Researcher: The target is a bacterial putative ATP-dependent zinc protease domain-containing protein.

Target sequence: MTTDFRSFLKRKLKVRTLNNKLLVGWQEWCALSQHGLPALKAKIDTGAKTSALHAHHIEPFKRLHQDYVRFIVHPLQNTTDHPKICTAEVIDQRYVMSSNGHREWRYVIQTPLTLGADTWNIELTLSNRDPLTFRLLLGREALNGRVLINPKAKLCQGRLLQSALQTLYPTH

Starting minibinder: QLFQYAMSRNFAPAVEEAFSDSVWALWNQQFEAKKAGDEAKEAEARAQLEALFKGSEKERVFKSVLFVFDMNAEDIKAENQ

Predicted complex (target, then binder):
């Protein structure tokens, strides 16, 4: 016998940090659990200051004299299965310039992000432009003081198999 | 929720305290059956584990370890190589 399950499990649960910072690659699985998004693949995007979440049907509304936004997220890449209707308080609105010079007016929300073993509040702009690959881009404000980046690596904080994704996002 | 708990800083200590040696033996029976492709023995070991933890205060830890087991099914099968 080459190994037992207890030893196998210990190897899978080893600490994925260095100097109390998360080791991350250029993409990682995250959660936005407050919005019912238990798995969302993020690009680690040091070229961006503020993080962005791709969302559809971004509709502002007011409740009890506070500004809110309703929006739809498609958490799985390359599909619109499992749409998630979300609401959040608007904490700011700003112009954001894309890399090709176009300006977009975006609502900003604050929400807890879970990455690896850590959870902390981040600010997210809501983007309704079609993303290339990723629904979530984590910018420098979210990453500062929290991560060490290996740009050659990916999924340093854990891999999710299709079966795990089906458990987190059940088919109809 | 199970994924988030399984990745949490509290999970490894909870696992260290959750299972007796006899429970670890049942986990290992399921693991060896998965490596061997013996679906009947795997299901038998899983059923015994599920019965032990149904409704217990350690059910969350049990289900999270089971999630990690299932998440790594291909790696477990590869241990046979």
């Amino acid at each position: 016998m080459t190994t037992d399950f207890r030893s196998f499990l210990k190897r899978k649960l080893k600490v994925r940090t260095l100097n109390n910072k998360l080791l991350v690659g250029w993409q990682e699985w995250c959660a936005l659990s407050q919005h019912g998004l238990p798995a969302l693949k993020a690009k680690i995007d040091t070229g961006a200051k503020t993080s962005a979440l791709h969302a559809h049907h971004i509709e502002p509304f007011k409740r009890l004299h506070q500004d809110y936004v309703r929006f739809i997220v498609h958490p799985l890449q390359n599909t619109t299965d499992h749409p998630k209707i979300c609401t959040a308080e608007v904490i700011d609105q700003r112009y954001v310039m894309s890399s090709n010079g176009h300006r977009e007016w975006r609502y900003v929300i604050q929400t807890p992000l879970t990455l690896g073993a850590d959870t902390w509040n981040i600010e997210l702009t809501l983007s309704n432009r079609d993303p290339l690959t990723f629904r979530l881009l984590l910018g420098r404000e979210a990453l500062n003081g929290r991560v060490l980046i290996n740009p050659k690596a990916k999924l340093c904080q854990g891999r999710l198999l299709q079966s795990a994704l089906q458990t987190l996002y059940p088919t109809h | 929720q199970l994924f988030q708990y399984a990745m949490s800083r509290n999970f490894a200590p909870a696992v260290e305290e959750a299972f007796s040696d006899s429970v670890w033996a049942l986990w290992n029976q399921q693991f060896e059956a998965k490596k061997a492709g013996d679906e009947a023995k795997e299901a038998e070991a899983r059923a015994q584990l599920e019965a032990l933890f149904k409704g217990s205060e350690k059910e969350r830890v049990f289900k999270s370890v089971l999630f990690v087991f299932d998440m790594n099914a291909e790696d477990i099968k590869a241990e046979n190589q």

Modeller: All structures and changes in binding here are predicted, not measured.

Researcher: The first design makes I76V and E79R in binder helix 5. Both original residues rest on target F8, and E79 forms a salt bridge with target R11. Might this variant bind more poorly?

Modeller: Yes, poorer binding is expected, so the starting design stays. No reliable pose emerges, perhaps because arginine repels R11 where glutamate attracted it.

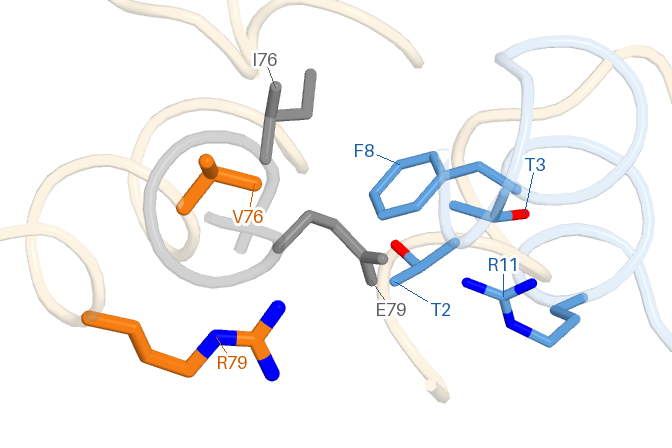
I76V and E79R overlaid near target F8 and R11, with old side chains gray, new ones orange and target residues blue. Throughout, dashed lines are the polar contacts of just the one model drawn; the text follows the consensus of the predictions, so the two can differ.

Researcher: Binder A6 grazes target L13, while N72 lies against target F8 and K12. Could you say whether A6T with N72F is favourable?

Modeller: It is predicted to be neutral, and neither is kept. F72 has the same partners as asparagine, and T6 only brushes target R16.

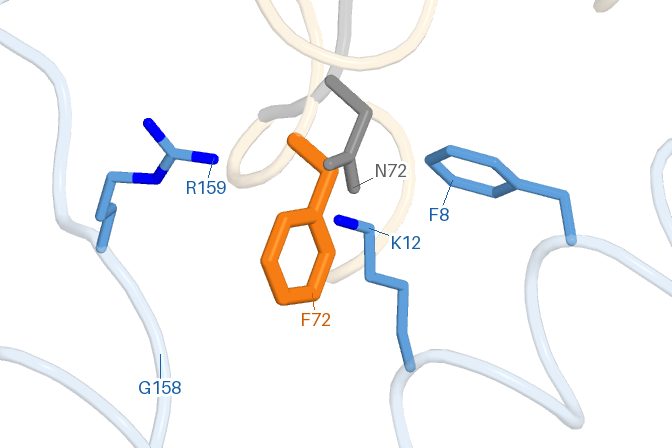
N72F beside target F8 and K12.

Researcher: Is N72F with A14L and M71V likely to strengthen binding? Binder A14 has no steady contact, and M71 skims target R159, L160 and L161.

Modeller: Yes, the predicted gain is large, making this the best design so far. V71 nestles against target A164, T167 and L168, F72 adds target L160, and L14 finds no steady partner. Compact valine may suit that target helix, though its contribution isn't isolated.

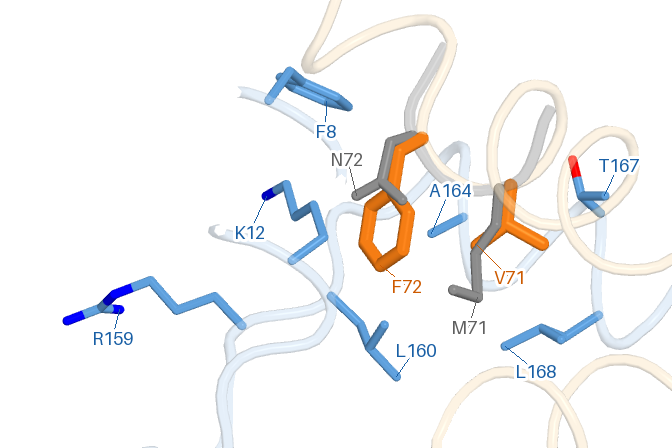
M71V and N72F overlaid among target F8, K12, L160, A164, T167 and L168.

Researcher: Next come S8E, in a binder loop grazing target A117, and E16Q, in helix 2, where E16 pairs with target R6. Might binding suffer?

Modeller: Yes, far poorer binding is expected, with no dependable pose. Glutamine cannot form the salt bridge, though the new loop charge could also contribute.

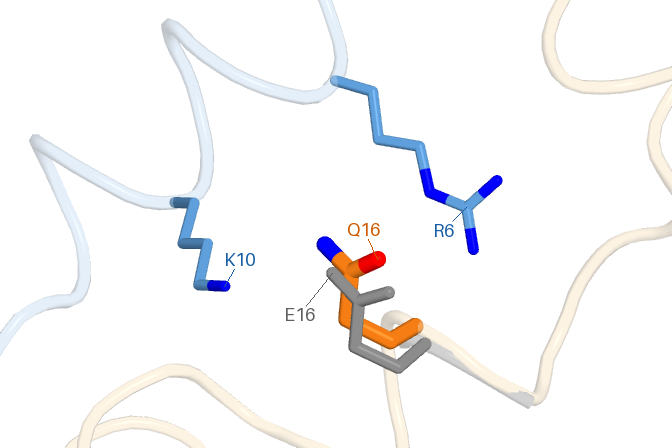
E16Q overlaid near target R6 and K10.

Researcher: Are D75K and E79K favourable? Both binder acids lie on target F8, with D75 bridging to target K12 and E79 to R11.

Modeller: No, they are predicted to be strongly unfavourable, and the binder cannot be placed reliably. The lysines probably turn attraction to this basic helix into repulsion.

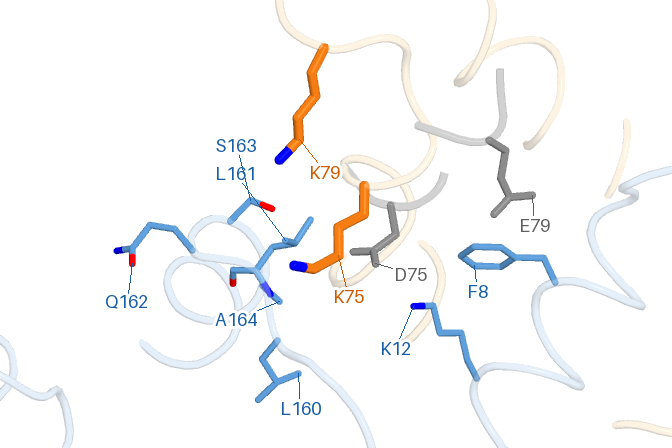
D75K and E79K overlaid near target F8, K12 and L161.

Researcher: Binder W27, in helix 3, contacts target F5, and V65, in helix 5, contacts target F5 and L9. Are W27I and V65M likely to strengthen binding?

Modeller: No, they probably weaken it. Both still reach F5, but M65 misses L9, and binder W24 loses F5 and L9. Shape seems to matter here as well as hydrophobicity.

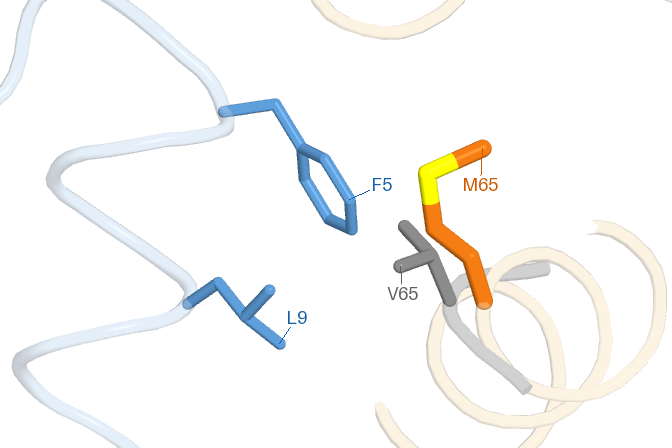
V65M beside target F5 and L9.

Researcher: Might A12V with F67M bind more poorly? Binder A12 just reaches target L13, while F67 rests on target T167 and L168.

Modeller: No, it should bind better, and it becomes the best design so far. V12 packs against target K10 and L13, and binder E16 gains a salt bridge to K10. These gains may outweigh M67 merely brushing T167 and binder W24 losing target L9.

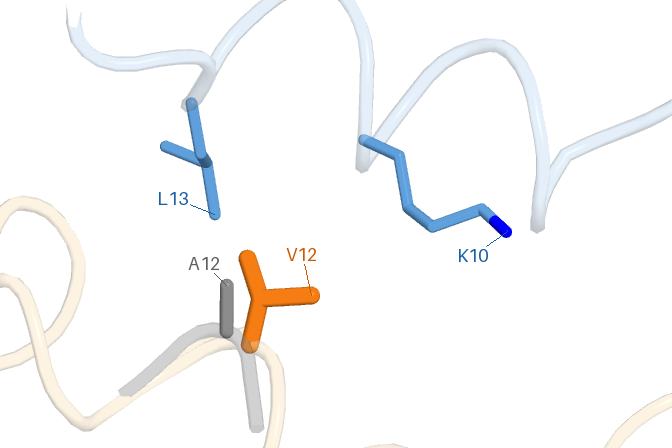
A12V beside target K10 and L13.

Researcher: Are S8A and V15I favourable? Binder S8 lightly touches target A117, and V15, in helix 2, grazes target L9.

Modeller: No, the prediction is much worse, with no trustworthy pose. Such faint contacts don't explain the loss.

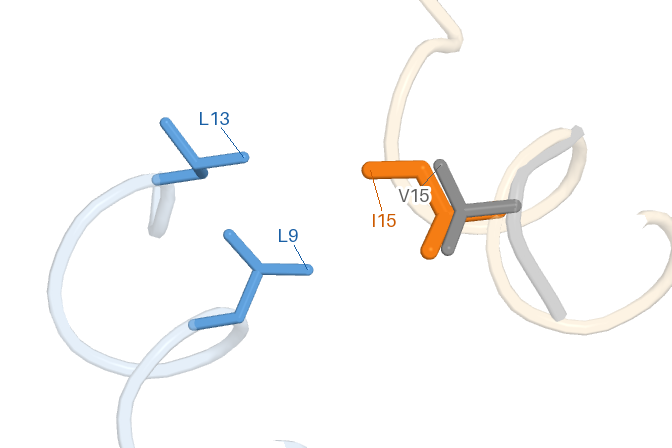
V15I overlaid near target L9 and L13.

Researcher: Binder Q4, in helix 1, hydrogen-bonds to target S33 and the P38 backbone. Loop residue R9 contacts target A117 and bridges to D118. Are Q4M and R9F likely to strengthen binding?

Modeller: No, they probably weaken it greatly. The pose shifts, M4 has no steady partner, and F9 lies on target W29, C30 and G116. Binder V71 also loses target A164 and T167. The lost polar contacts may have held the binder in register.

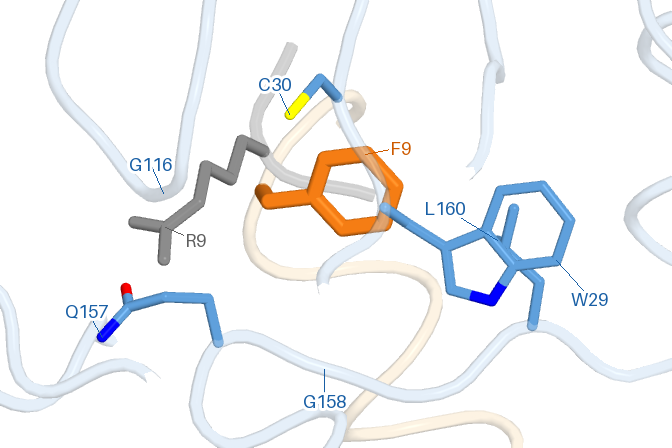
R9F overlaid near target W29, C30 and G116.

Researcher: Binder F31 covers target T3, D4, F5 and F8, and F72 covers target F8, K12 and L160. Might F31L with F72M bind more poorly?

Modeller: Yes, much poorer binding is expected, and no convincing pose forms. Both replacements remove a ring beside F8, so aromatic packing may matter at either position.

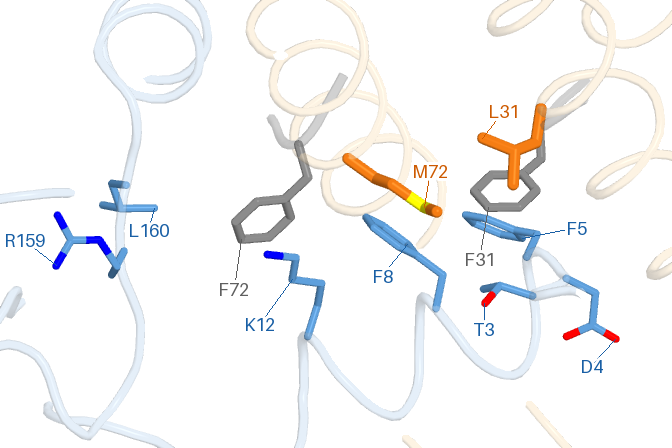
F31L and F72M overlaid around target F5, F8, K12 and L160.

Researcher: Is A6K with E16D favourable? Binder A6 skims target L13, and E16 pairs with target R6 and K10.

Modeller: No, it is predicted to be very unfavourable, leaving the pose uncertain. Aspartate keeps the charge but may be too short, or the added lysine may disfavour the basic target helix.

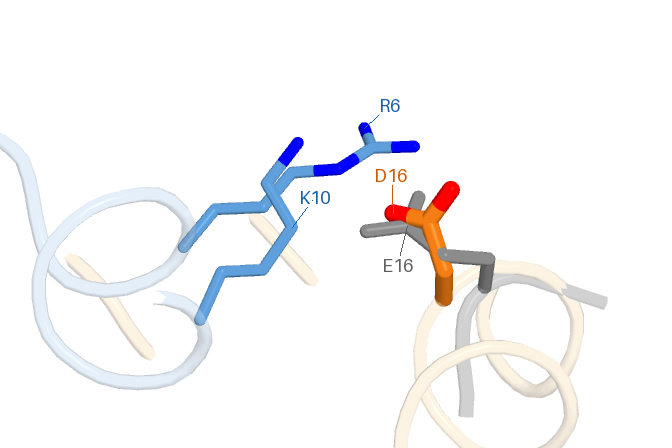
E16D overlaid near target R6 and K10.

Researcher: Are D70L and D75K likely to strengthen binding? Binder D70 grazes target T167, while D75 bridges to target K12.

Modeller: No, a large loss is predicted. L70 still only grazes T167, and K75 puts positive charge beside K12, suggesting repulsion. Binder V71 and F72 also lose target L168 and L160, respectively.

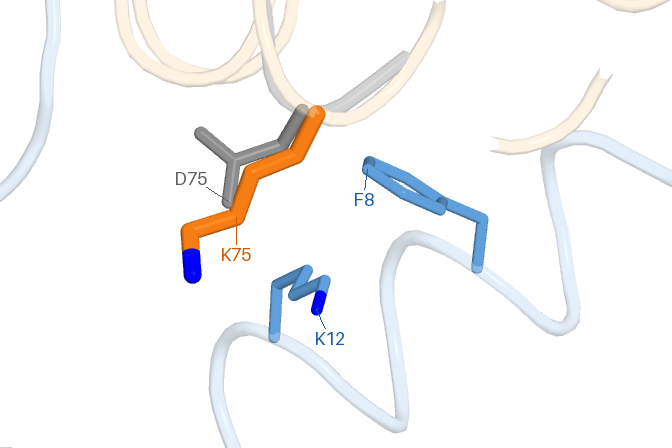
D75K overlaid beside target F8 and K12.

Researcher: Binder M7 brushes target K12, L13, G116 and A117, and I76 rests on target F8. Might M7Q with I76V bind more poorly?

Modeller: No, binding should be similar, and neither is kept. Q7 stays peripheral and V76 still reaches F8, which points to E79R as the likelier problem in the first design.

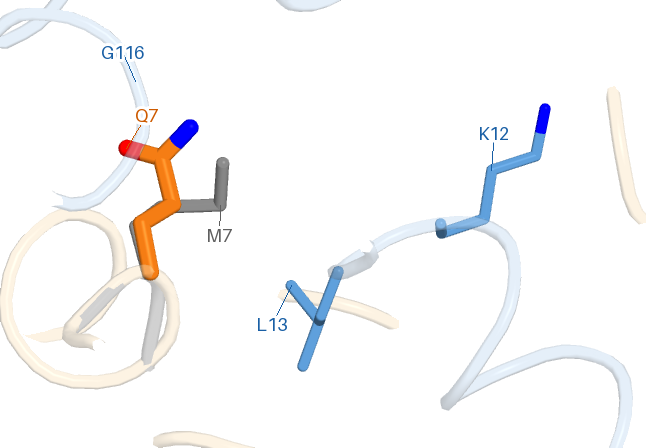
M7Q near target K12, L13 and G116.

Researcher: Are R9E, E32Q and D75W favourable together? Binder R9 pairs with target D118, E32 skims target T3, and D75 pairs with target K12.

Modeller: No, they are predicted to be far worse, with no reliable pose. Glutamate could repel D118, and tryptophan cannot supply the charge K12 paired with.

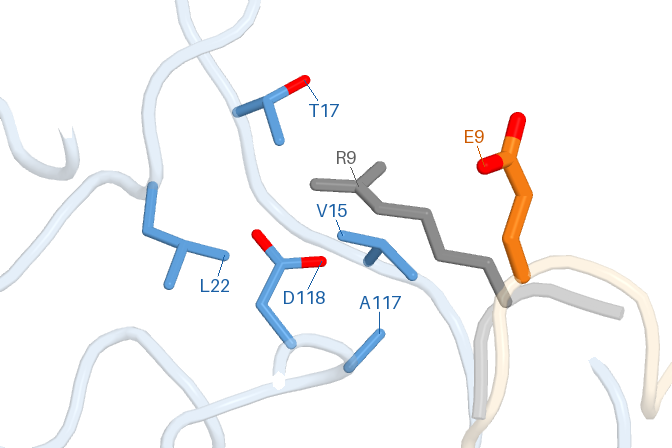
R9E overlaid near target A117 and D118.

Researcher: Are S64G and A78E likely to strengthen binding? Both sit in binder helix 5, with no steady target contact.

Modeller: Yes, likely, and this becomes the best design so far. G64 has no steady partner and E78 only brushes target L161. Binder E74 moves from target S163 to L161, and V12 loses target K10. These contacts don't clearly explain the gain.

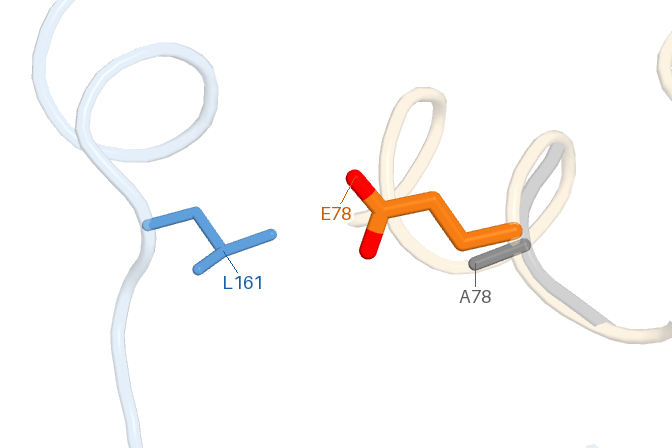
A78E near target L161.

Researcher: Might E16K with F72M bind more poorly? Binder E16 bridges to target R6 and K10, and F72 lies on target F8, K12 and L160.

Modeller: Yes, far poorer binding is expected, without a dependable pose. Lysine probably repels R6 and K10, while methionine gives up the ring beside F8.

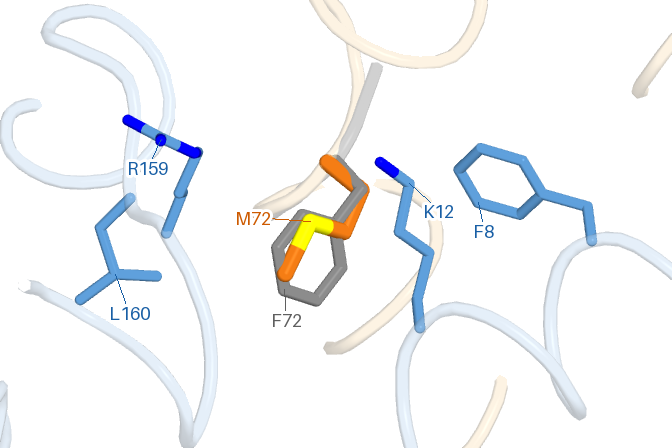
F72M near target F8, K12 and L160.

Researcher: Which design is best overall, and what does this target want?

Modeller: The best carries A12V, A14L, S64G, F67M, M71V, N72F and A78E. It has a confidently modelled interface and is predicted to bind far better than the start.

Final sequence: QLFQYAMSRNFVPLVEEAFSDSVWALWNQQFEAKKAGDEAKEAEARAQLEALFKGSEKERVFKGVLMVFDVFAEDIKEENQ

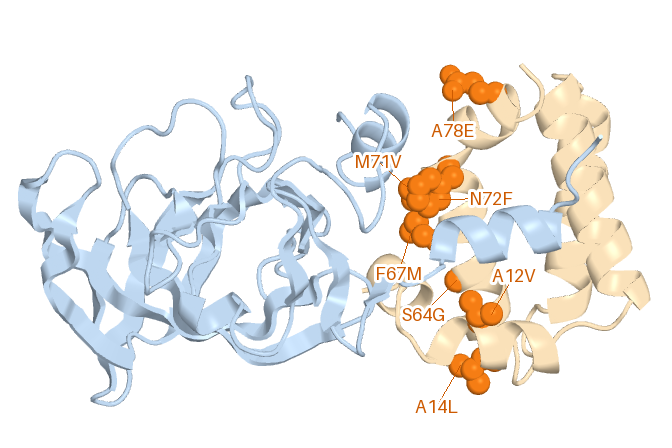
The final complex, with the target pale blue, the binder pale orange and replaced side chains as orange spheres.

Modeller: Replacements came in groups, so individual roles are inferred. The predictions favour hydrophobic cover for target F5, F8, L9 and L13, from binder aromatics W24, W27, F31, F69 and F72 and compact V12, V65 and V68. Binder V71 suits the target helix bearing A164, T167 and L168.

Around that core, they favour binder acids: E16 for target R6 and K10, D75 for K12, and E79 for R11. Binder Q4 supplies a hydrogen bond to the target's P38 backbone, and R9 a positive charge for target D118. They disfavour reversing those charges, making binder positions 4 and 9 hydrophobic together, or giving up the rings around target F5 and F8.